# Substitutions in a nanobody designed against a bacterial ABM domain-containing protein

The target is a bacterial ABM domain-containing protein: MLIVTGYMHIDPADLAEFLGALQVLAVATRQRAGNVSYDVAVTDPAAGRLLISERWSDQSALSAHLEAPDTQAFVARWQGRMEGDIRKYDAFNERDLIKR

The starting nanobody, numbered sequentially along its chain, is: QWQLVESGGGLVQAGGSLRLSCTASGFSVSEVFLGWYRQTAGNEREWVAWILDLDIEVYADSVKGRFTISRDNAKNTVYLQMNSLKPEDTAVYYCAAFYVNRKEGRIHKYWGQGTPVTVSS

Predicted structure:
Amino acid sequence: MLIVTGYMHIDPADLAEFLGALQVLAVATRQRAGNVSYDVAVTDPAAGRLLISERWSDQSALSAHLEAPDTQAFVARWQGRMEGDIRKYDAFNERDLIKR
Amino acid sequence: QWQLVESGGGLVQAGGSLRLSCTASGFSVSEVFLGWYRQTAGNEREWVAWILDLDIEVYADSVKGRFTISRDNAKNTVYLQMNSLKPEDTAVYYCAAFYVNRKEGRIHKYWGQGTPVTVSS
């Protein structure tokens, strides 16, 4: 499993457009094979700061998403207008946080 | 047809207050991101405020602490309460809406016609 998580910063003036475009992408992404979850939240509106949290079954699924035309269009539209610190982690041994 | 209609503009003395209204027709304000922009002669529209989903409010630095955005879903209306007005707040104020059509995967942007605000010294 891959966990992709981090923060994005955008000019607060662009937050509505950015969040709207990202929500459209998120709907398509959750339907993709190998997407386990895809979530975005505004964490500091005054700073234009958003959290992203993604889980992918494997690298092949993540790579297909990153190469998809809608993902590429989103990146091209916002290139140079957003800052991101988003990291990818290999994860294994998934278990409930609290045992039943 | 989707429309936004602003009202509440006028002439006010510096230090005064105005409340702008933006009434939507053809869509629900609960389904969109709403905001205010303003424009002075010879300049591009300047962003003033957003109200996003979960009623998250965002303001331009020039208006923080003086302006408050809000919405009333029952009246299908968004408001801009403008307090402690300054001559530099003089502009035409525009309501804006971003509608996210998740079924079509499209975003629609709508503007009102504007309401003029003049702040005299």

All structures and binding changes here come from a computational model judging predicted interfaces, not from measurements.

## Round 1: p.Val58Gln

The nanobody's Val58, in CDR2, rests against target Pro45. With glutamine there, the design is far less likely to bind, by the model. No reliable pose emerges, perhaps because a polar amide suits proline's hydrocarbon ring poorly. The starting design remains the baseline, the best version so far.

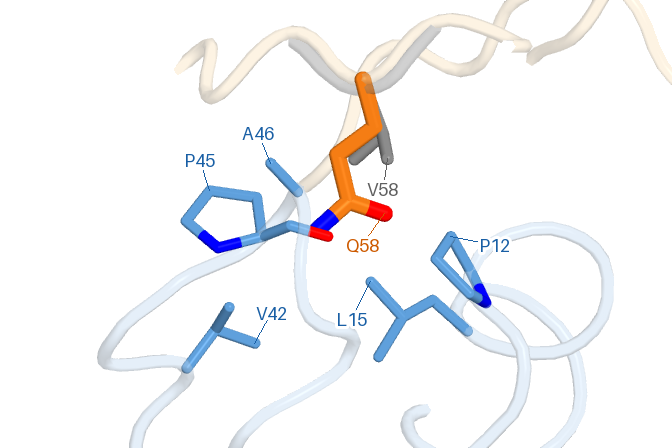
p.Val58Gln overlaid on the baseline pose, with the old side chain gray, the new one orange, and target residues including Leu15, Val42 and Pro45 blue. Only one of the repeated predictions is pictured each time, with dashes for its possible hydrogen bonds; the text follows the consensus of the predictions, so the two can differ.

## Round 2: p.Val100His

Histidine replaces CDR3's Val100, which covers Gly20 on a target helix. The substitution is predicted to be strongly deleterious, leaving the complex uncertain. Glycine exposes a shallow patch of backbone, and valine's size and nonpolar surface probably match it better than a polar ring does.

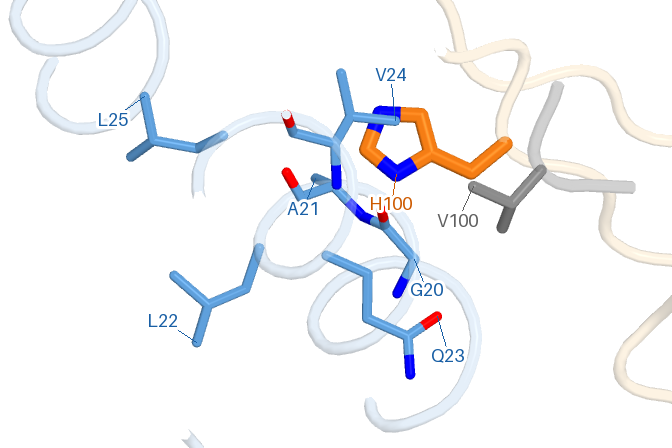
p.Val100His laid onto the baseline pose, near target Gly20, Ala21 and Val24.

## Round 3: p.Asp53Gly

Asp53 in CDR2 hydrogen-bonds to target Gln23, and glycine removes its side chain altogether. By the model, this variant is less likely to bind. Its placement is unclear, but losing the hydrogen bond is a plausible cause.

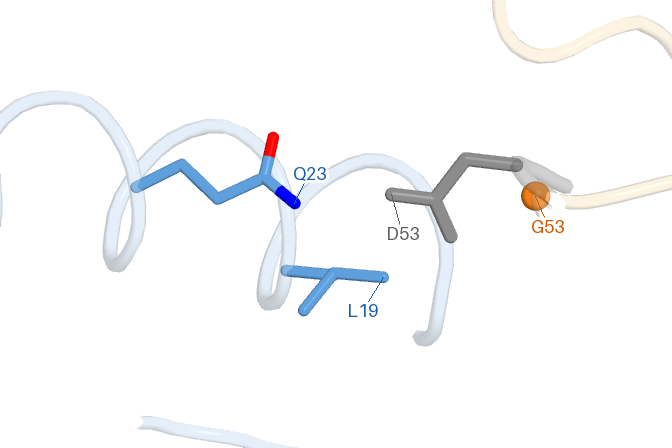
p.Asp53Gly beside target Leu19 and Gln23.

## Round 4: p.Asp53Pro

The same aspartate, still paired with target Gln23 in the baseline, now becomes proline. The predicted effect is deleterious, with no dependable pose. Flexible glycine and rigid proline both fall short, which points toward the missing carboxylate more than loop stiffness.

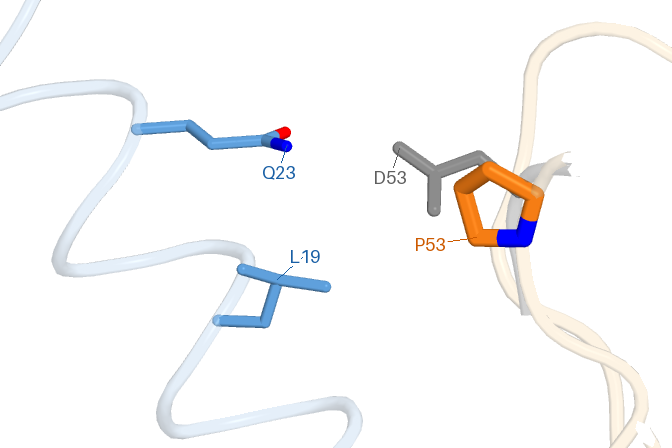
p.Asp53Pro with target Leu19 and Gln23.

## Round 5: p.Phe33Tyr

CDR1's Phe33 lies against target Ala16 and Leu19, and tyrosine adds one hydroxyl to its ring. The model finds binding far less likely and cannot settle on an arrangement. This nonpolar patch may offer a polar group neither room nor a partner.

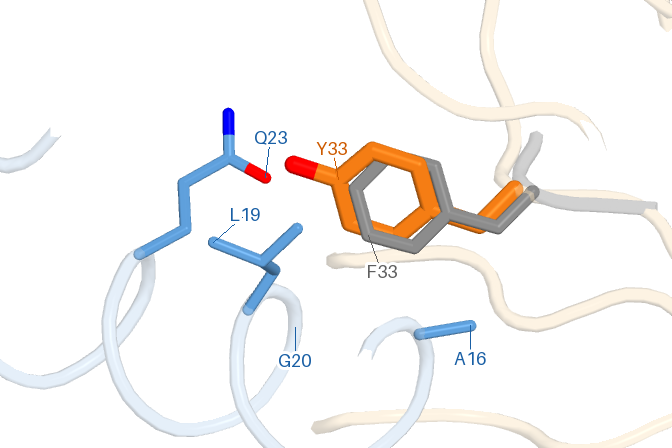
p.Phe33Tyr among target Ala16, Leu19, Gly20 and Gln23.

## Round 6: p.Val100Glu

Glutamate takes the place of Val100, the CDR3 residue over target Gly20. This is predicted to be highly deleterious, and no trustworthy contacts can be read. Burying a charge against the helix would presumably strip away its water with little compensation.

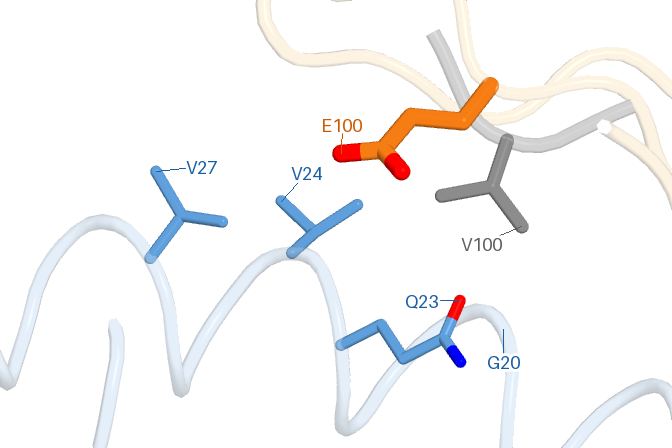
p.Val100Glu near target Gly20, Gln23, Val24 and Val27.

## Round 7: p.Asp53Leu

Leucine branches much like the nanobody's Asp53, but offers target Gln23 methyl groups instead of oxygens. Binding becomes much less likely, by the model, with no convincing pose. Beyond forfeiting the hydrogen bond, leucine may crowd the glutamine's polar tip.

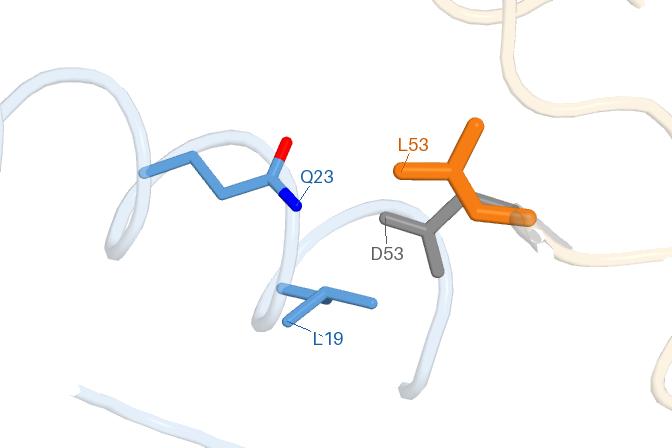
p.Asp53Leu superimposed on the baseline pose, with target Leu19 and Gln23.

## Round 8: p.Arg102Tyr

Arg102 in CDR3 hydrogen-bonds to target Gln23 and leans on Val27. Changing it to tyrosine is predicted to be roughly neutral, so the baseline keeps arginine.

Tyr102 preserves the hydrogen bond and lies against target Gln23, Val24 and Val27. Positive charge therefore seems dispensable if the side chain offers reach, packing surface and a polar tip.

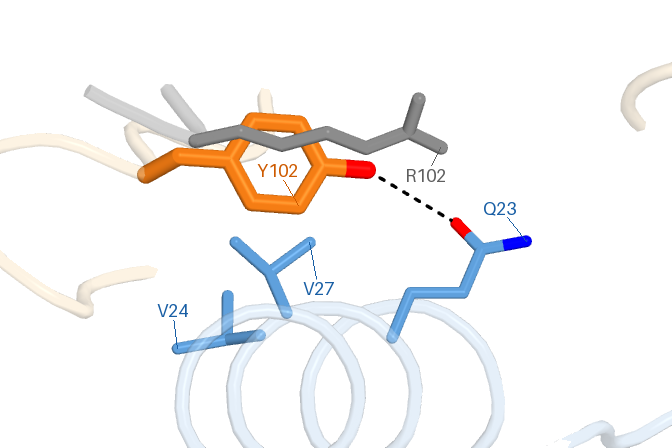
p.Arg102Tyr alongside target Gln23, Val24 and Val27.

## Round 9: p.Gly105Leu

Gly105 in CDR3 only grazes target Val24. With leucine in its place, the nanobody is more likely to bind, by the model, and this variant becomes the baseline.

Leu105 reaches target Val27. The gain probably comes from covering hydrophobic helix surface that glycine leaves open.

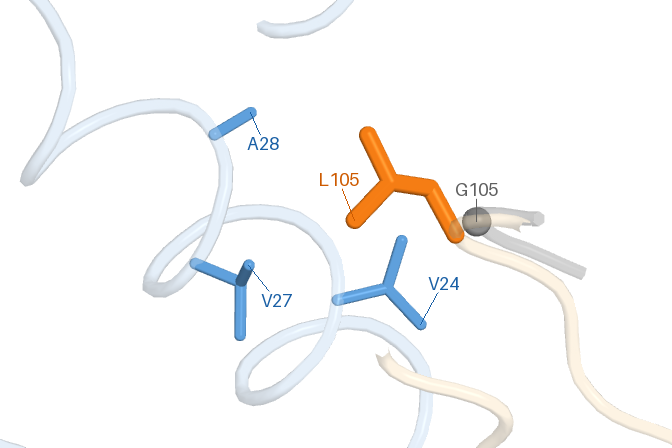
p.Gly105Leu with target Val24, Val27 and Ala28.

## Round 10: p.Glu57Tyr

Tyrosine replaces CDR2's Glu57, which has only marginal contact with target Pro45. The substitution is predicted to be beneficial and joins Leu105 in the baseline.

Tyr57 is just as peripheral, so its own contacts do not explain the result. Elsewhere, nanobody Leu52 gains contact with target Leu19, and nanobody Lys109 forms a salt bridge with target Glu17 while also nearing the target's like-charged Arg77. The benefit may be indirect, through a small shift in the interface.

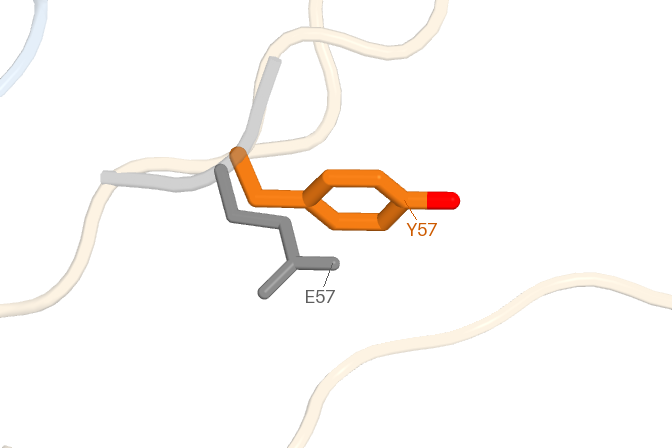
p.Glu57Tyr, with no target residue close enough to be drawn.

## Round 11: p.Ile107Asn

Ile107 in CDR3 sits over target Gly20 and Ala21. Asparagine here makes binding far less likely, by the model, and the nanobody can no longer be placed with confidence. These small target residues have no side-chain partners for an amide, so they probably favor a hydrophobic cover.

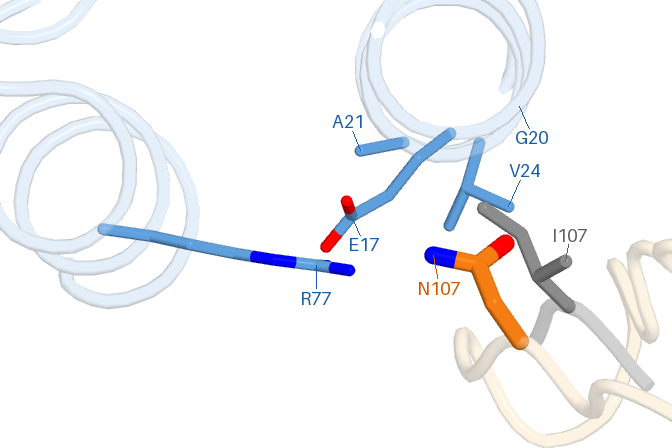
p.Ile107Asn near target Glu17, Gly20, Ala21, Val24 and Arg77.

## Round 12: p.Trp50Tyr

CDR2's Trp50 hydrogen-bonds to the backbone of target Ala13 and touches Ala16. Exchanging it for tyrosine is predicted to be beneficial, and the baseline takes on this substitution too.

Tyr50 keeps the backbone bond while nestling against target Ala13, Leu15 and Ala16. Nanobody Phe98 also gains contact with Ala16, and Lys109 is no longer close to target Arg77. The smaller ring may let the helix seat more snugly.

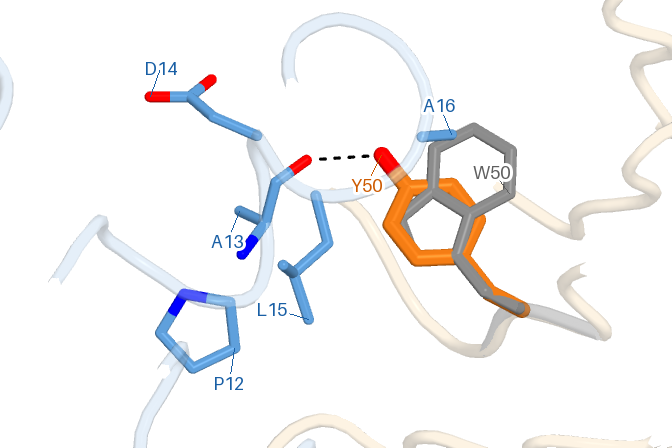
p.Trp50Tyr beside the target stretch from Pro12 to Ala16.

## Round 13: p.Phe98Val

Phe98 in CDR3, now against target Ala16 and Glu17, is shortened to valine. The model rates the change as strongly deleterious.

Val98 merely brushes Ala16, and other nanobody residues lose target contacts: Tyr50 with Ala13, Val58 with Leu15, and Ile107 with Ala21. The phenyl ring appears to support packing well beyond its own site.

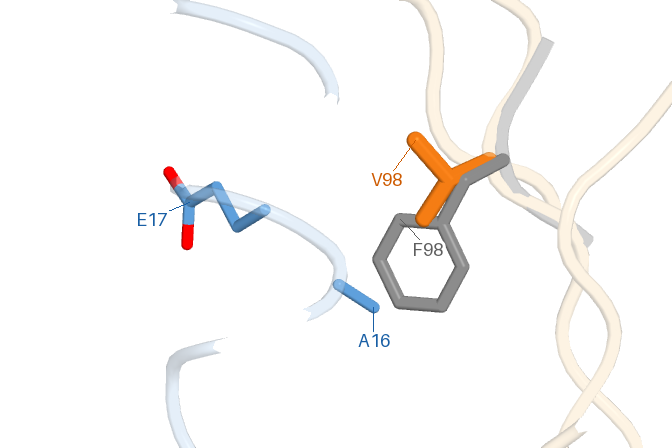
p.Phe98Val with target Ala16 and Glu17.

## Round 14: p.Phe33Lys

Lysine replaces the nanobody's Phe33, the ring against target Ala16 and Leu19. This variant is much less likely to bind, by the model, and its pose is unresolved. Together with the tyrosine result, this suggests that the patch tolerates polar groups poorly, charged or not.

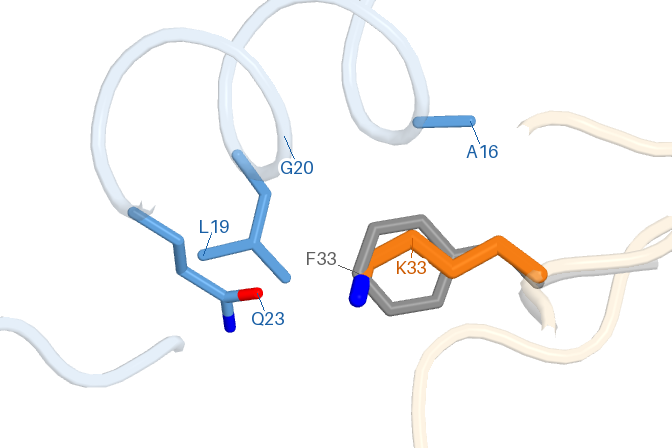
p.Phe33Lys overlaid on the baseline pose, near target Ala16, Leu19, Gly20 and Gln23.

## Round 15: p.Arg102Asn

The nanobody's Arg102, which spans target Gln23 and Val27, becomes asparagine, another hydrogen-bonding residue. A strongly deleterious effect is predicted, without a reliable complex to inspect. Unlike arginine and tyrosine, asparagine is probably too short to serve both contacts.

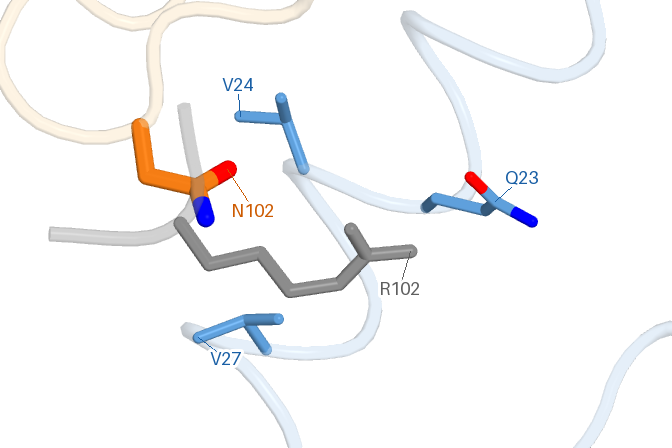
p.Arg102Asn beside target Gln23, Val24 and Val27.

## Round 16: p.Val100Ala

Alanine trims two methyl groups from the nanobody's Val100, opposite target Gly20. By the model, binding is far less likely, and no clear pose is found. Alanine may leave a gap. Since histidine and glutamate also fare badly, both size and nonpolar character seem to matter.

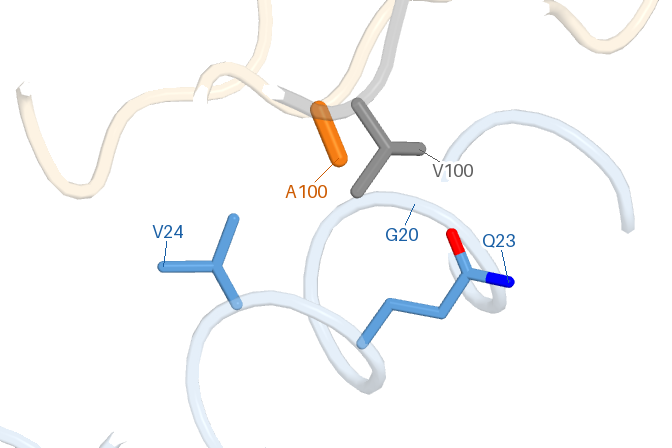
p.Val100Ala with target Gly20, Gln23 and Val24.

## The final design: p.Trp50Tyr/p.Glu57Tyr/p.Gly105Leu

The best design carries the substitutions from rounds 9, 10 and 12. By the model, it is far more likely to bind than the starting nanobody.

Its sequence is: QWQLVESGGGLVQAGGSLRLSCTASGFSVSEVFLGWYRQTAGNEREWVAYILDLDIYVYADSVKGRFTISRDNAKNTVYLQMNSLKPEDTAVYYCAAFYVNRKELRIHKYWGQGTPVTVSS

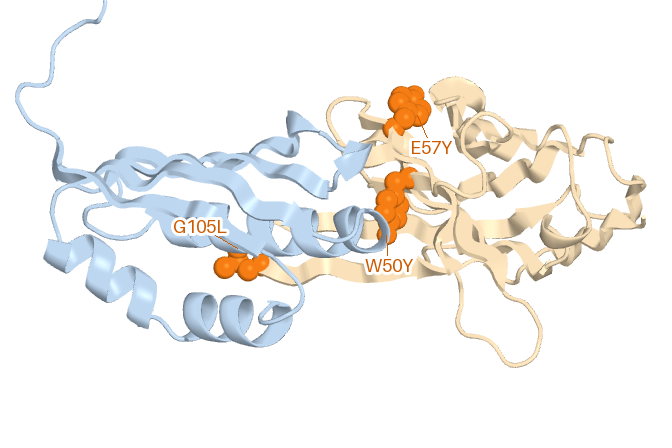
The whole final complex, with the target pale blue, the nanobody pale orange, and its changed side chains Tyr50, Tyr57 and Leu105 as orange spheres.

## What this target wants from a binder

The predictions favor a closely fitted, mostly hydrophobic cover for the target's helical surface from Pro12 to Val27. Nanobody Phe33 and Phe98 supply aromatic rings around target Ala16, while Val100 and Ile107 supply branched nonpolar side chains over target Gly20. Leu105 extends the cover to target Val24 and Val27, and Val58 meets target Leu15 and Pro45. The nanobody's Trp47, Leu52 and Ile56 add further packing, though no alternatives are tested there.

The favored polar contacts are few and specific. Nanobody Tyr50 bonds to the backbone of target Ala13, and Lys109 pairs with target Glu17. Target Gln23 is best served by aspartate at nanobody position 53 and a long hydrogen-bonding side chain, arginine or tyrosine, at 102. Tyrosine is also preferred over glutamate at 57, for unclear reasons.

On the nanobody, the predictions argue against polar or charged replacements at 33, 58, 100 and 107, against much shorter side chains at 98, 100 and 102, and against giving up the Asp53 hydrogen bond.